Researcher: The target is a cyclic-phosphate processing receiver domain-containing protein from Paenibacillus.

Target sequence: MIHVYLDDFRHCPEGFVLAKNAEECKLLIDLEDIDILSLDFDLGWNEPTGYEVVQHLIQTARFPRCIYLHTSSMYGRQQMYDALRQVLPATYELYARPMNRDELEKLAKRKKAKEEHYE

Starting nanobody, numbered sequentially along the chain: QVQLVESGGGLVQPGGSLRLSCAASRSILSTTEAGWYRQAPGKERESVASHSGGGTILYADSVKGRFTISRDNAKNTVYLQMNSLKPEDTAVYYCTTYDPTENRKSWGQGTQVTVSS

Predicted structure:
């Protein structure tokens, strides 16, 4: 499983695969098993927004276990949250906020501990 | 393709006011969200105000009570009235529109607002 971070300009957190636009993110959803997906809404000049990824998730039902909406767009966050909340199964997590520092650090520690056991 | 042109930026003293205008190249339909973003040097771009096609208005906490977004669909224009300006409001301000049925966001080129004594 991988973790995916959709953003056109922010630094990708440790342990995440970066998708710079909606097309890259949709391709990763189709080809990989995603555990944590963190979405931005605004993806650059004249680009499709992160809502296109939300539409793709709904169409394919390929839901990550955990979705964060790390956008600063108040309107975009509301639109993505409302659409996903209507369809996500109860066991799936949806947060209308970015991952906080503690959550990111726990993820980085899990990856480092796993790598120390790798042979 | 919607083109957006901002105007009304400039240099103003703390406590002053500015009114930003954003002219759209074609009709802003009732279903289109219109908004204002800003970006200060070295900072992330942030949403300042949003006016949905259904009339819902949202403001960032940092500008509530000081800024007012409005729009005139007949003139294809979005406004941002900025009162009680502070140095931390200094940024390039961008007008945006978003049509969820087309999933397309349009951005203006930006207008500089500088709040300094």
């Amino acid at each position: 499983m991988i973790h995916v971070y959709l953003d056109d300009f922010r630094h990708c957190p440790e342990g995440f695969v970066l998708a710079k636009n909606a097309e890259e993110c949709k391709l990763l959803i189709d080809l990989e098993d995603i555990d944590i997906l963190s979405l931005d809404f605004d993806l650059g000049w004249n680009e499709p927004t992160g809502y296109e990824v939300v539409q793709h998730l709904i169409q394919t039902a390929r839901f990550p276990r955990c979705i964060y909406l790390h956008t600063s767009s108040m309107y975009g966050r509301q639109q993505m949250y409302d659409a996903l909340r209507q369809v996500l199964p109860a066991t799936y997590e949806l947060y209308a906020r970015p991952m906080n520092r503690d959550e990111l650090e726990k993820l980085a520690k899990r990856k480092k501990a796993k790598e120390e056991h790798y042979e | 393709q919607v083109q957006l042109v901002e105007s009304g930026g400039g240099l103003v003293q703390p406590g002053g006011s500015l009114r930003l205008s954003c002219a759209a190249s074609r009709s802003i339909l009732s279903t289109t969200e219109a908004g204002w973003y800003r970006q200060a040097p070295g900072k992330e771009r942030e949403s300042v105000a949003s006016h949905s096609g259904g009339g819902t208005i949202l403001y960032a906490d940092s500008v509530k009570g000081r800024f007012t977004i409005s729009r005139d669909n007949a003139k294809n224009t979005v406004y941002l009235q900025m009162n009680s300006l502070k140095p931390e409001d200094t940024a390039v301000y961008y007008c945006t529109t978003y049509d969820p049925t087309e999933n397309r966001k349009s951005w203006g080129q930006g207008t500089q607002v500088t709040v300094s004594s």

Modeller: Every structure and binding outcome here is a prediction, computed rather than measured.

Researcher: The first mutant is Glu33Ser/Ser52Val/Leu58Trp. The nanobody's Glu33, in CDR1, rests against target Tyr75. In CDR2, Ser52 grazes that tyrosine and Leu58 lies against target Met74. Is this combination neutral for binding?

Modeller: No, it's predicted to be detrimental, and the mutant has no reliable placement on the target. Shortening one side chain while enlarging two may spoil the fit against the helix carrying Met74 and Tyr75, but no single edit can be blamed. The starting design remains the template, the best so far.

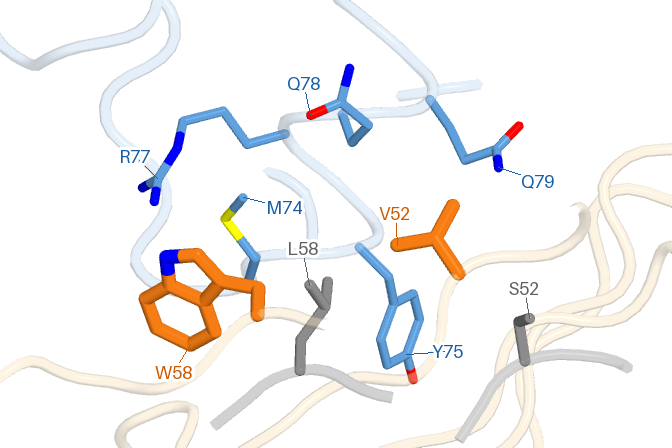
Leu58Trp and Ser52Val near target Met74, Tyr75 and Gln78, with old side chains gray, new ones orange and target residues blue. In every panel, a dashed line is a polar contact in that particular model; some don't hold up in repeat predictions, and the text doesn't count them.

Researcher: Asn103, in CDR3, hydrogen-bonds to target Thr49 and Glu52. Should Asn103Ala go into the affinity-maturation round?

Modeller: No; by itself it's predicted to undermine binding. The complex becomes uncertain, perhaps because alanine has no amide to offer those polar partners in this template.

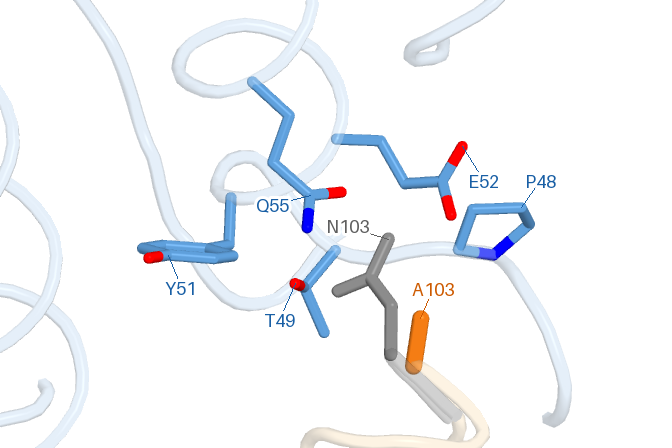
Asn103Ala beside target Thr49, Tyr51 and Glu52.

Researcher: Lys105, also in CDR3, lies against target Asp42 and forms a salt bridge with it. What is the expected binding outcome of Lys105Arg?

Modeller: Probably improved binding. Arginine keeps both interactions, and hydrogen bonds appear nearby: nanobody Tyr98 to target Thr49, the backbone of nanobody Asn103 to that of Thr49, and nanobody Arg104 to the backbone of target Asn46. The broad guanidinium group suits a carboxylate and may settle CDR3 against this target loop. This mutant becomes the template.

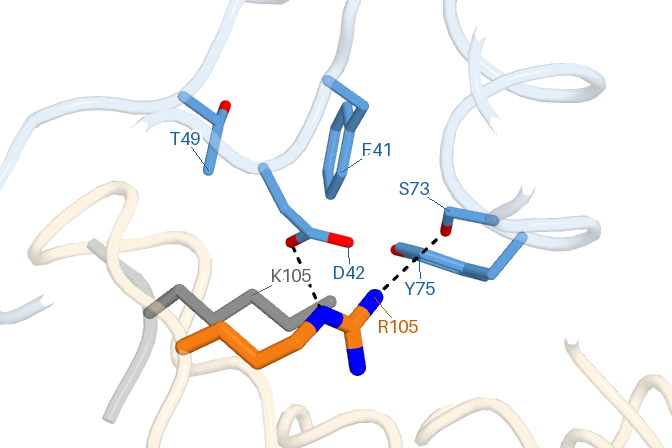
Lys105Arg with target Phe41, Asp42 and Thr49.

Researcher: In this template, Asn103 meets target Thr49 backbone to backbone. Is Asn103Ala a neutral change here?

Modeller: No, the prediction is again detrimental, with no dependable binding geometry. Alanine could make the same backbone bond, so that contact doesn't explain the loss.

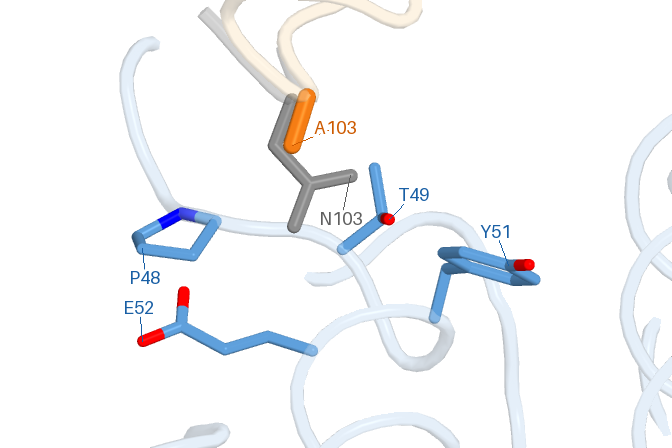
Asn103Ala near target Pro48, Thr49 and Glu52.

Researcher: Tyr98, in CDR3, sits against target Phe41, Thr49 and Tyr75, and hydrogen-bonds to Thr49. Should Tyr98Phe go into the maturation round?

Modeller: Not on its own; predicted binding falls sharply, and the mutant finds no convincing position. The ring survives but its hydroxyl is gone, which suggests that the bond to Thr49 matters with CDR3 as it stands.

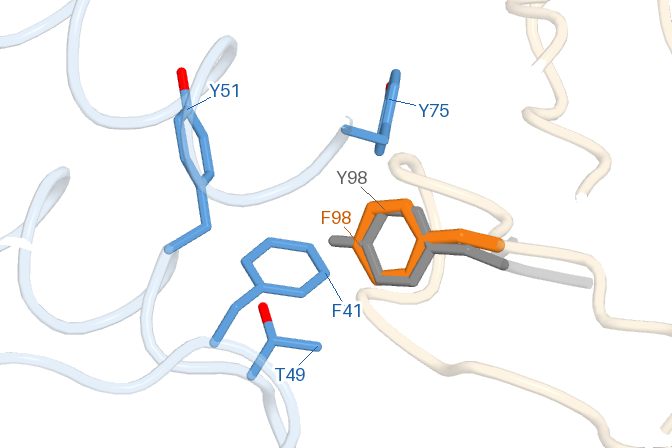
Tyr98Phe among target Phe41, Thr49, Tyr51 and Tyr75.

Researcher: What is the expected outcome of Tyr98Arg, replacing that same ring between target Phe41, Thr49 and Tyr75?

Modeller: Probably much weaker binding, with the arrangement of the complex left in doubt. A flexible, charged side chain is likely a poor match for this largely aromatic patch.

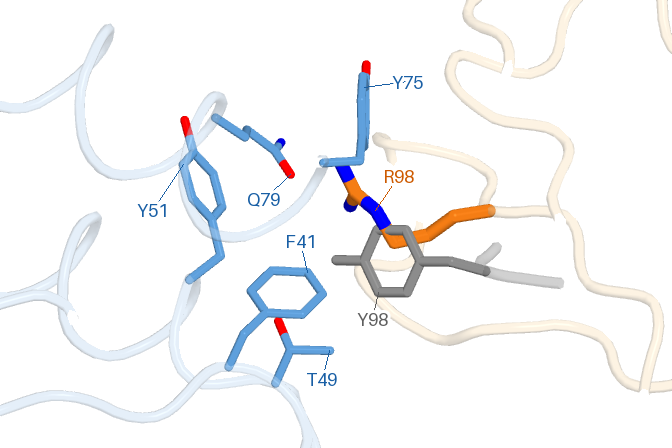
Tyr98Arg with target Phe41, Tyr51 and Tyr75.

Researcher: Ser50, in CDR2, only brushes target Met74 and Tyr75. Is Ser50Leu neutral as far as binding goes?

Modeller: No, it's predicted to be strongly detrimental, and no trustworthy complex emerges. Leucine might seem suited to such hydrophobic neighbours, but there may be room only for something as small as serine.

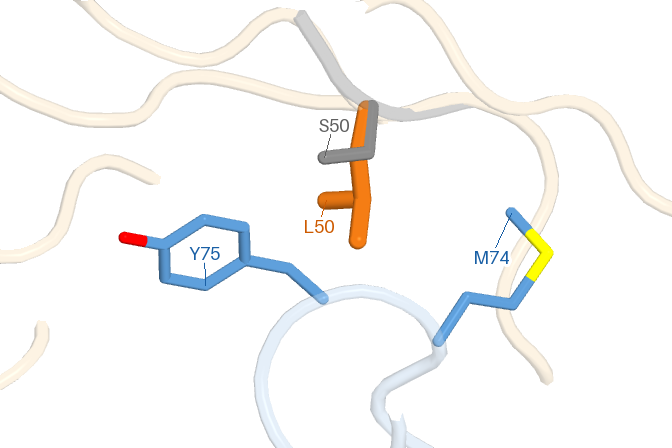
Ser50Leu, laid onto the template's pose, beside target Met74 and Tyr75.

Researcher: Should Leu58Thr go into the round? It replaces the CDR2 leucine lying against target Met74.

Modeller: No; it's expected to undermine binding badly, leaving the nanobody without a clear placement. Threonine is shorter and more polar, so it probably covers the greasy methionine side chain less well.

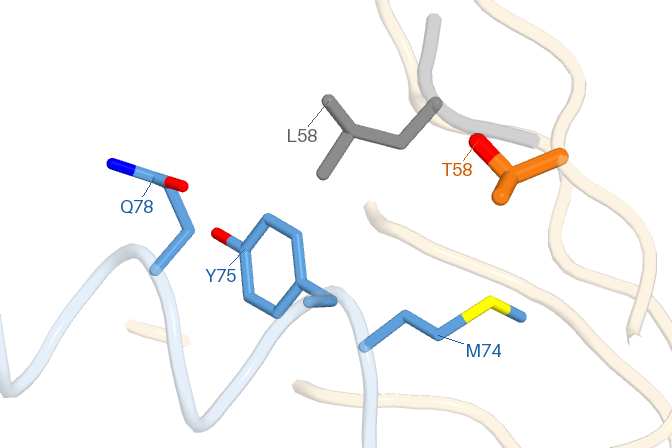
Leu58Thr near target Met74, Tyr75 and Gln78.

Researcher: Back to Tyr98, with its contacts to target Phe41, Thr49 and Tyr75. What do you expect from Tyr98Met?

Modeller: Probably diminished binding, though the drop is smaller than with phenylalanine or arginine. The geometry is again uncertain. Methionine lacks both ring and hydroxyl, but as a flexible hydrophobe it may adapt partway to the patch.

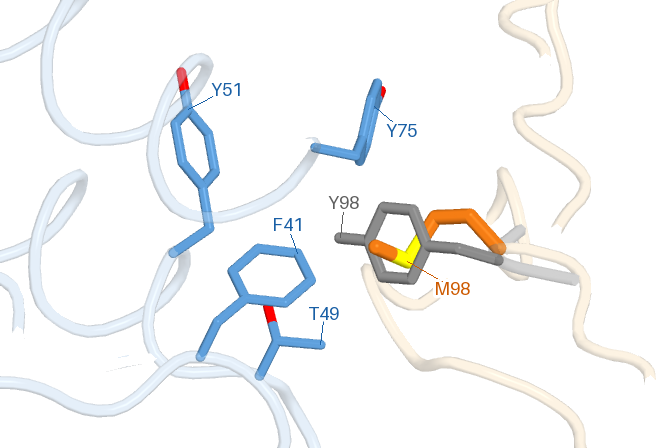
Tyr98Met among target Phe41, Thr49, Tyr51 and Tyr75.

Researcher: Now Tyr59Leu/Tyr98Arg/Asn103Thr. Tyr59, in CDR2, skims target Met74, Tyr98 occupies the aromatic patch, and Asn103 makes its backbone bond to target Thr49. Is the combination neutral?

Modeller: No, it's highly detrimental in the prediction, with no credible docking. Tyr98Arg alone causes a large loss and could account for this one, so we learn little about the other two edits.

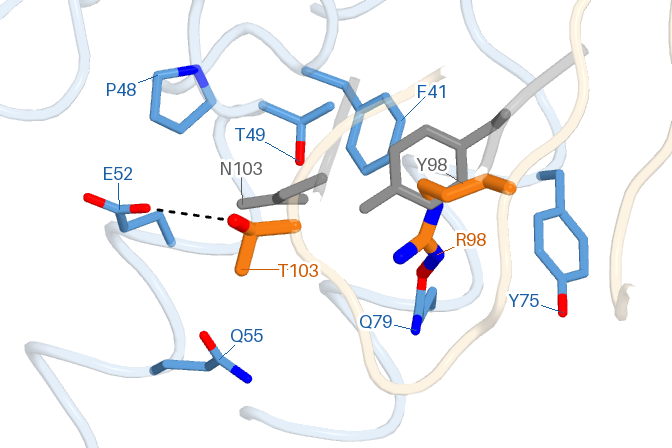
Asn103Thr and Tyr98Arg near target Phe41, Thr49, Glu52 and Tyr75.

Researcher: Should Leu58Val go into the round, as another replacement for the leucine on target Met74?

Modeller: No; modelled binding is far weaker and the placement unreliable. Valine is nonpolar yet fares like threonine, so hydrophobicity alone seems insufficient. Both are short and branch close to the backbone, and may lack leucine's reach.

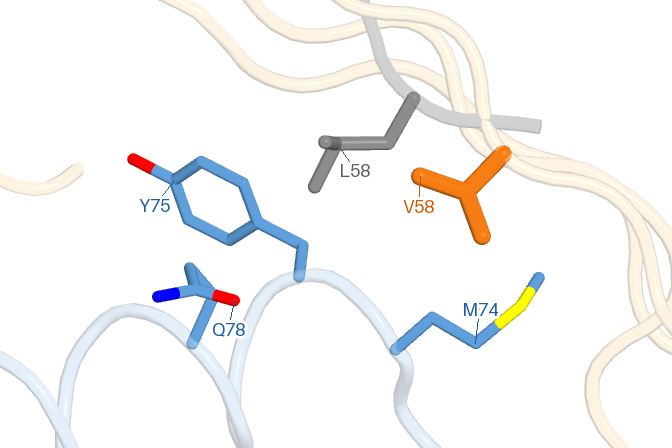
Leu58Val near target Met74, Tyr75 and Gln78.

Researcher: What is the expected outcome of Ser50Thr, where serine lightly touches target Met74 and Tyr75?

Modeller: Probably a large loss of binding, without a settled complex. Threonine keeps the hydroxyl and adds only a methyl group. That hints at tight space or a sensitive local conformation, though serine's faint contacts can't tell us which.

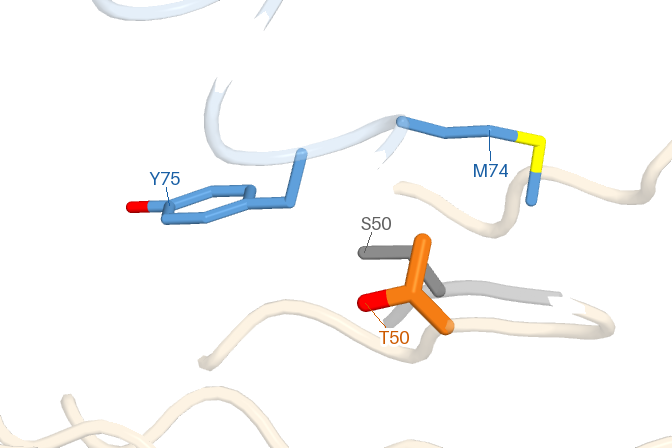
Ser50Thr beside target Met74 and Tyr75.

Researcher: Is Asn103His a neutral change, at the residue whose backbone pairs with target Thr49?

Modeller: No, it's predicted to be detrimental, and how the mutant would sit is unclear. Histidine can still hydrogen-bond, but its bulkier ring may fit poorly where CDR3 runs so close to the target.

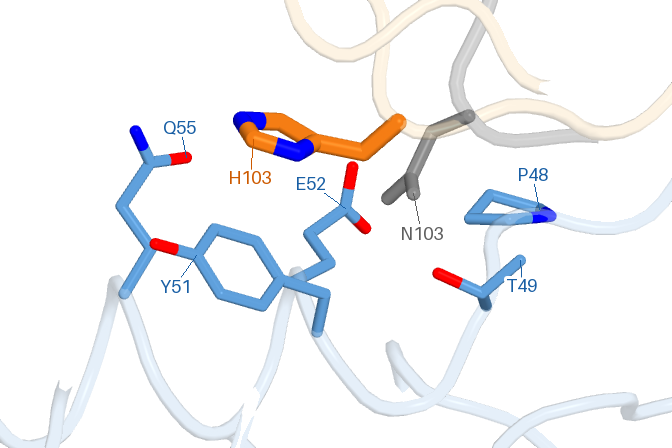
Asn103His near target Thr49, Tyr51 and Glu52.

Researcher: Arg104, in CDR3, hydrogen-bonds to the backbone of target Asn46 and leans on target Glu47. Should Arg104Asn go into the round?

Modeller: No; it's predicted to weaken binding, and no firm orientation emerges. Asparagine may be too short to reach that backbone, and it gives up a positive charge beside an acidic residue.

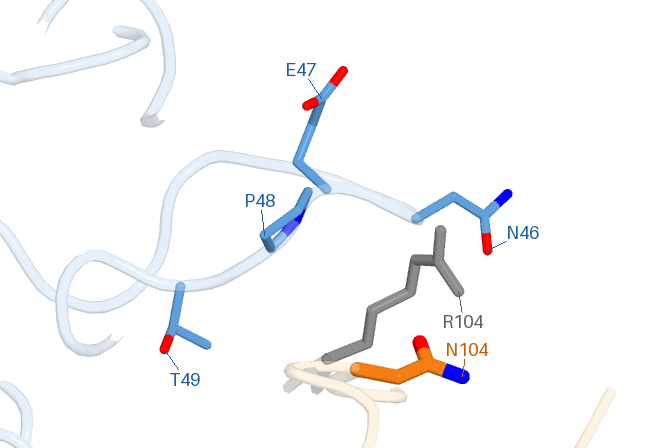
Arg104Asn, laid onto the template's pose, along target Asn46, Glu47 and Pro48.

Researcher: What do you expect from Ser50Tyr, again at the serine grazing target Met74 and Tyr75?

Modeller: Probably greatly diminished binding, with no believable fit. Leucine, threonine and tyrosine differ in chemistry but are all bigger than serine, so crowding is the simplest inference.

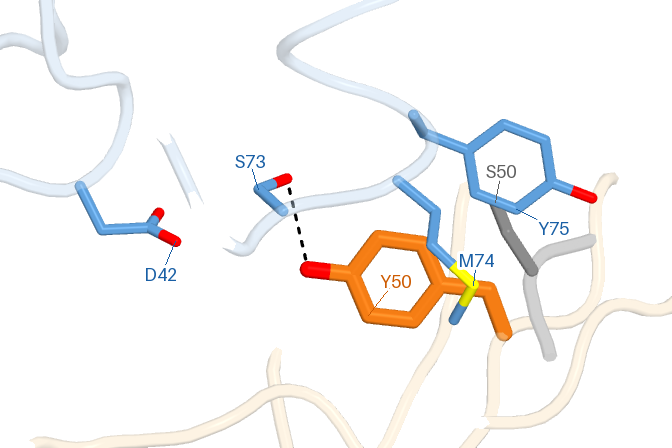
Ser50Tyr, shown with target Asp42, Ser73, Met74 and Tyr75.

Researcher: The template's Arg105 rests on target Asp42 and makes the salt bridge to it. Is Arg105Trp neutral?

Modeller: No, the computed effect is severely detrimental, and the complex is poorly defined. Tryptophan cannot form a salt bridge and may crowd the aspartate. The template still carries only Lys105Arg.

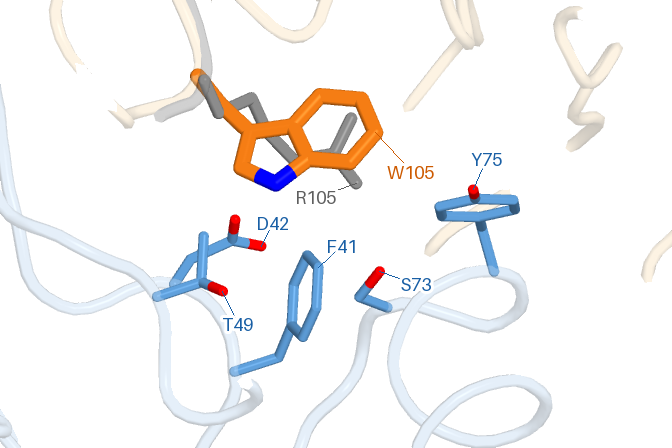
Arg105Trp, laid onto the template's pose, near target Phe41, Asp42 and Thr49.

Researcher: Take Tyr98Phe/Thr101Ala/Asn103Ala, all in CDR3. Tyr98 contacts target Phe41, Thr49 and Tyr75, with a hydrogen bond to Thr49. Thr101 has no consistent partner, and Asn103 pairs its backbone with Thr49. Should this go into the round?

Modeller: Yes; it's predicted to boost binding greatly, and it becomes the template. Phe98 loses the hydrogen bond but keeps the packing and adds target Tyr51. Ala103 retains the backbone pairing, gains a further backbone hydrogen bond to Thr49, and nestles against target Tyr51 and Glu52. Ala101 still makes no lasting contact.

The framework shifts too. Nanobody Tyr37 trades packing on target Ser73 for Asp42, and nanobody Glu44 stops packing against target Arg10. Nanobody Arg45 gives up its backbone bond to target Ser72, hydrogen-bonds to the backbone of target Leu43 and lies against target Trp45.

Tyr98Phe and Asn103Ala are each unfavorable alone, so the gain seems to depend on context. Perhaps the trimmed side chains together let CDR3 settle against Tyr51. Thr101Ala has no mutant of its own, so no single edit earns the credit.

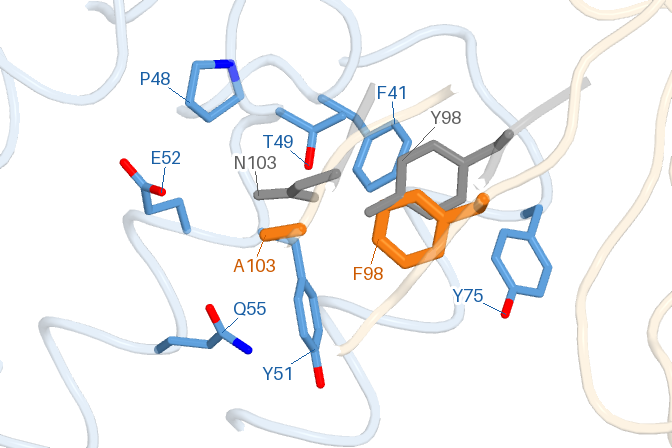
Asn103Ala and Tyr98Phe with target Phe41, Thr49, Tyr51, Glu52 and Tyr75.

Researcher: Pro100, in CDR3, hydrogen-bonds through its backbone to target Gln55. What is the expected outcome of Pro100Met?

Modeller: Probably improved binding, and the edit is kept. Met100 preserves that bond and adds packing against target Tyr51 and Gln79. Its long, pliable side chain likely reaches helical surface that proline's compact ring leaves uncovered.

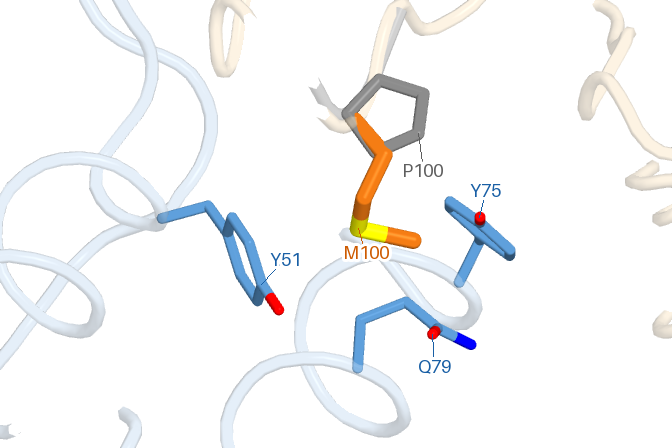
Pro100Met near target Tyr51, Tyr75 and Gln79.

Researcher: Which design is best overall?

Modeller: That last mutant, carrying Tyr98Phe/Pro100Met/Thr101Ala/Asn103Ala/Lys105Arg. Its predicted binding is far better than the starting design's, and its interface is modelled with confidence.

Final sequence: QVQLVESGGGLVQPGGSLRLSCAASRSILSTTEAGWYRQAPGKERESVASHSGGGTILYADSVKGRFTISRDNAKNTVYLQMNSLKPEDTAVYYCTTFDMAEARRSWGQGTQVTVSS

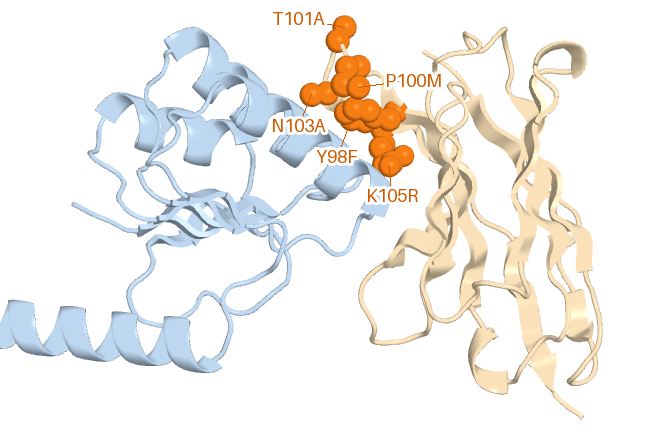
The whole final complex, with the target pale blue, the nanobody pale orange and side chains that differ from the start as orange spheres.

Researcher: So what does this target want from a binder?

Modeller: The predictions favor a CDR3 that combines hydrophobic packing with polar anchors. Phe98 meets the target's aromatic Phe41, Tyr51 and Tyr75, and Met100 extends the coverage to Gln79. A small Ala103 lies close along target Thr49, bonding through its backbone. Phe98 and Ala103 are favored only as a set with Ala101; otherwise, tyrosine and asparagine do better. Arginine is preferred at 104, for the backbone of target Asn46, and at 105, for target Asp42.

Outside CDR3, they favor leucine at 58 against target Met74 and a small serine at 50. The final model also keeps nanobody Glu33 on target Tyr75. From the framework, Tyr37 bonds to target Asp42 and Ser73, Glu44 pairs with target Arg10, and Arg45, Tyr94 and Trp107 gather around target Trp45, although no mutant probes these framework positions.

The predictions argue against enlarging nanobody position 50, shortening 58, putting arginine or methionine at 98 or histidine at 103, and removing the positive side chains at 104 and 105. They also caution against judging neighbouring CDR3 edits only one at a time.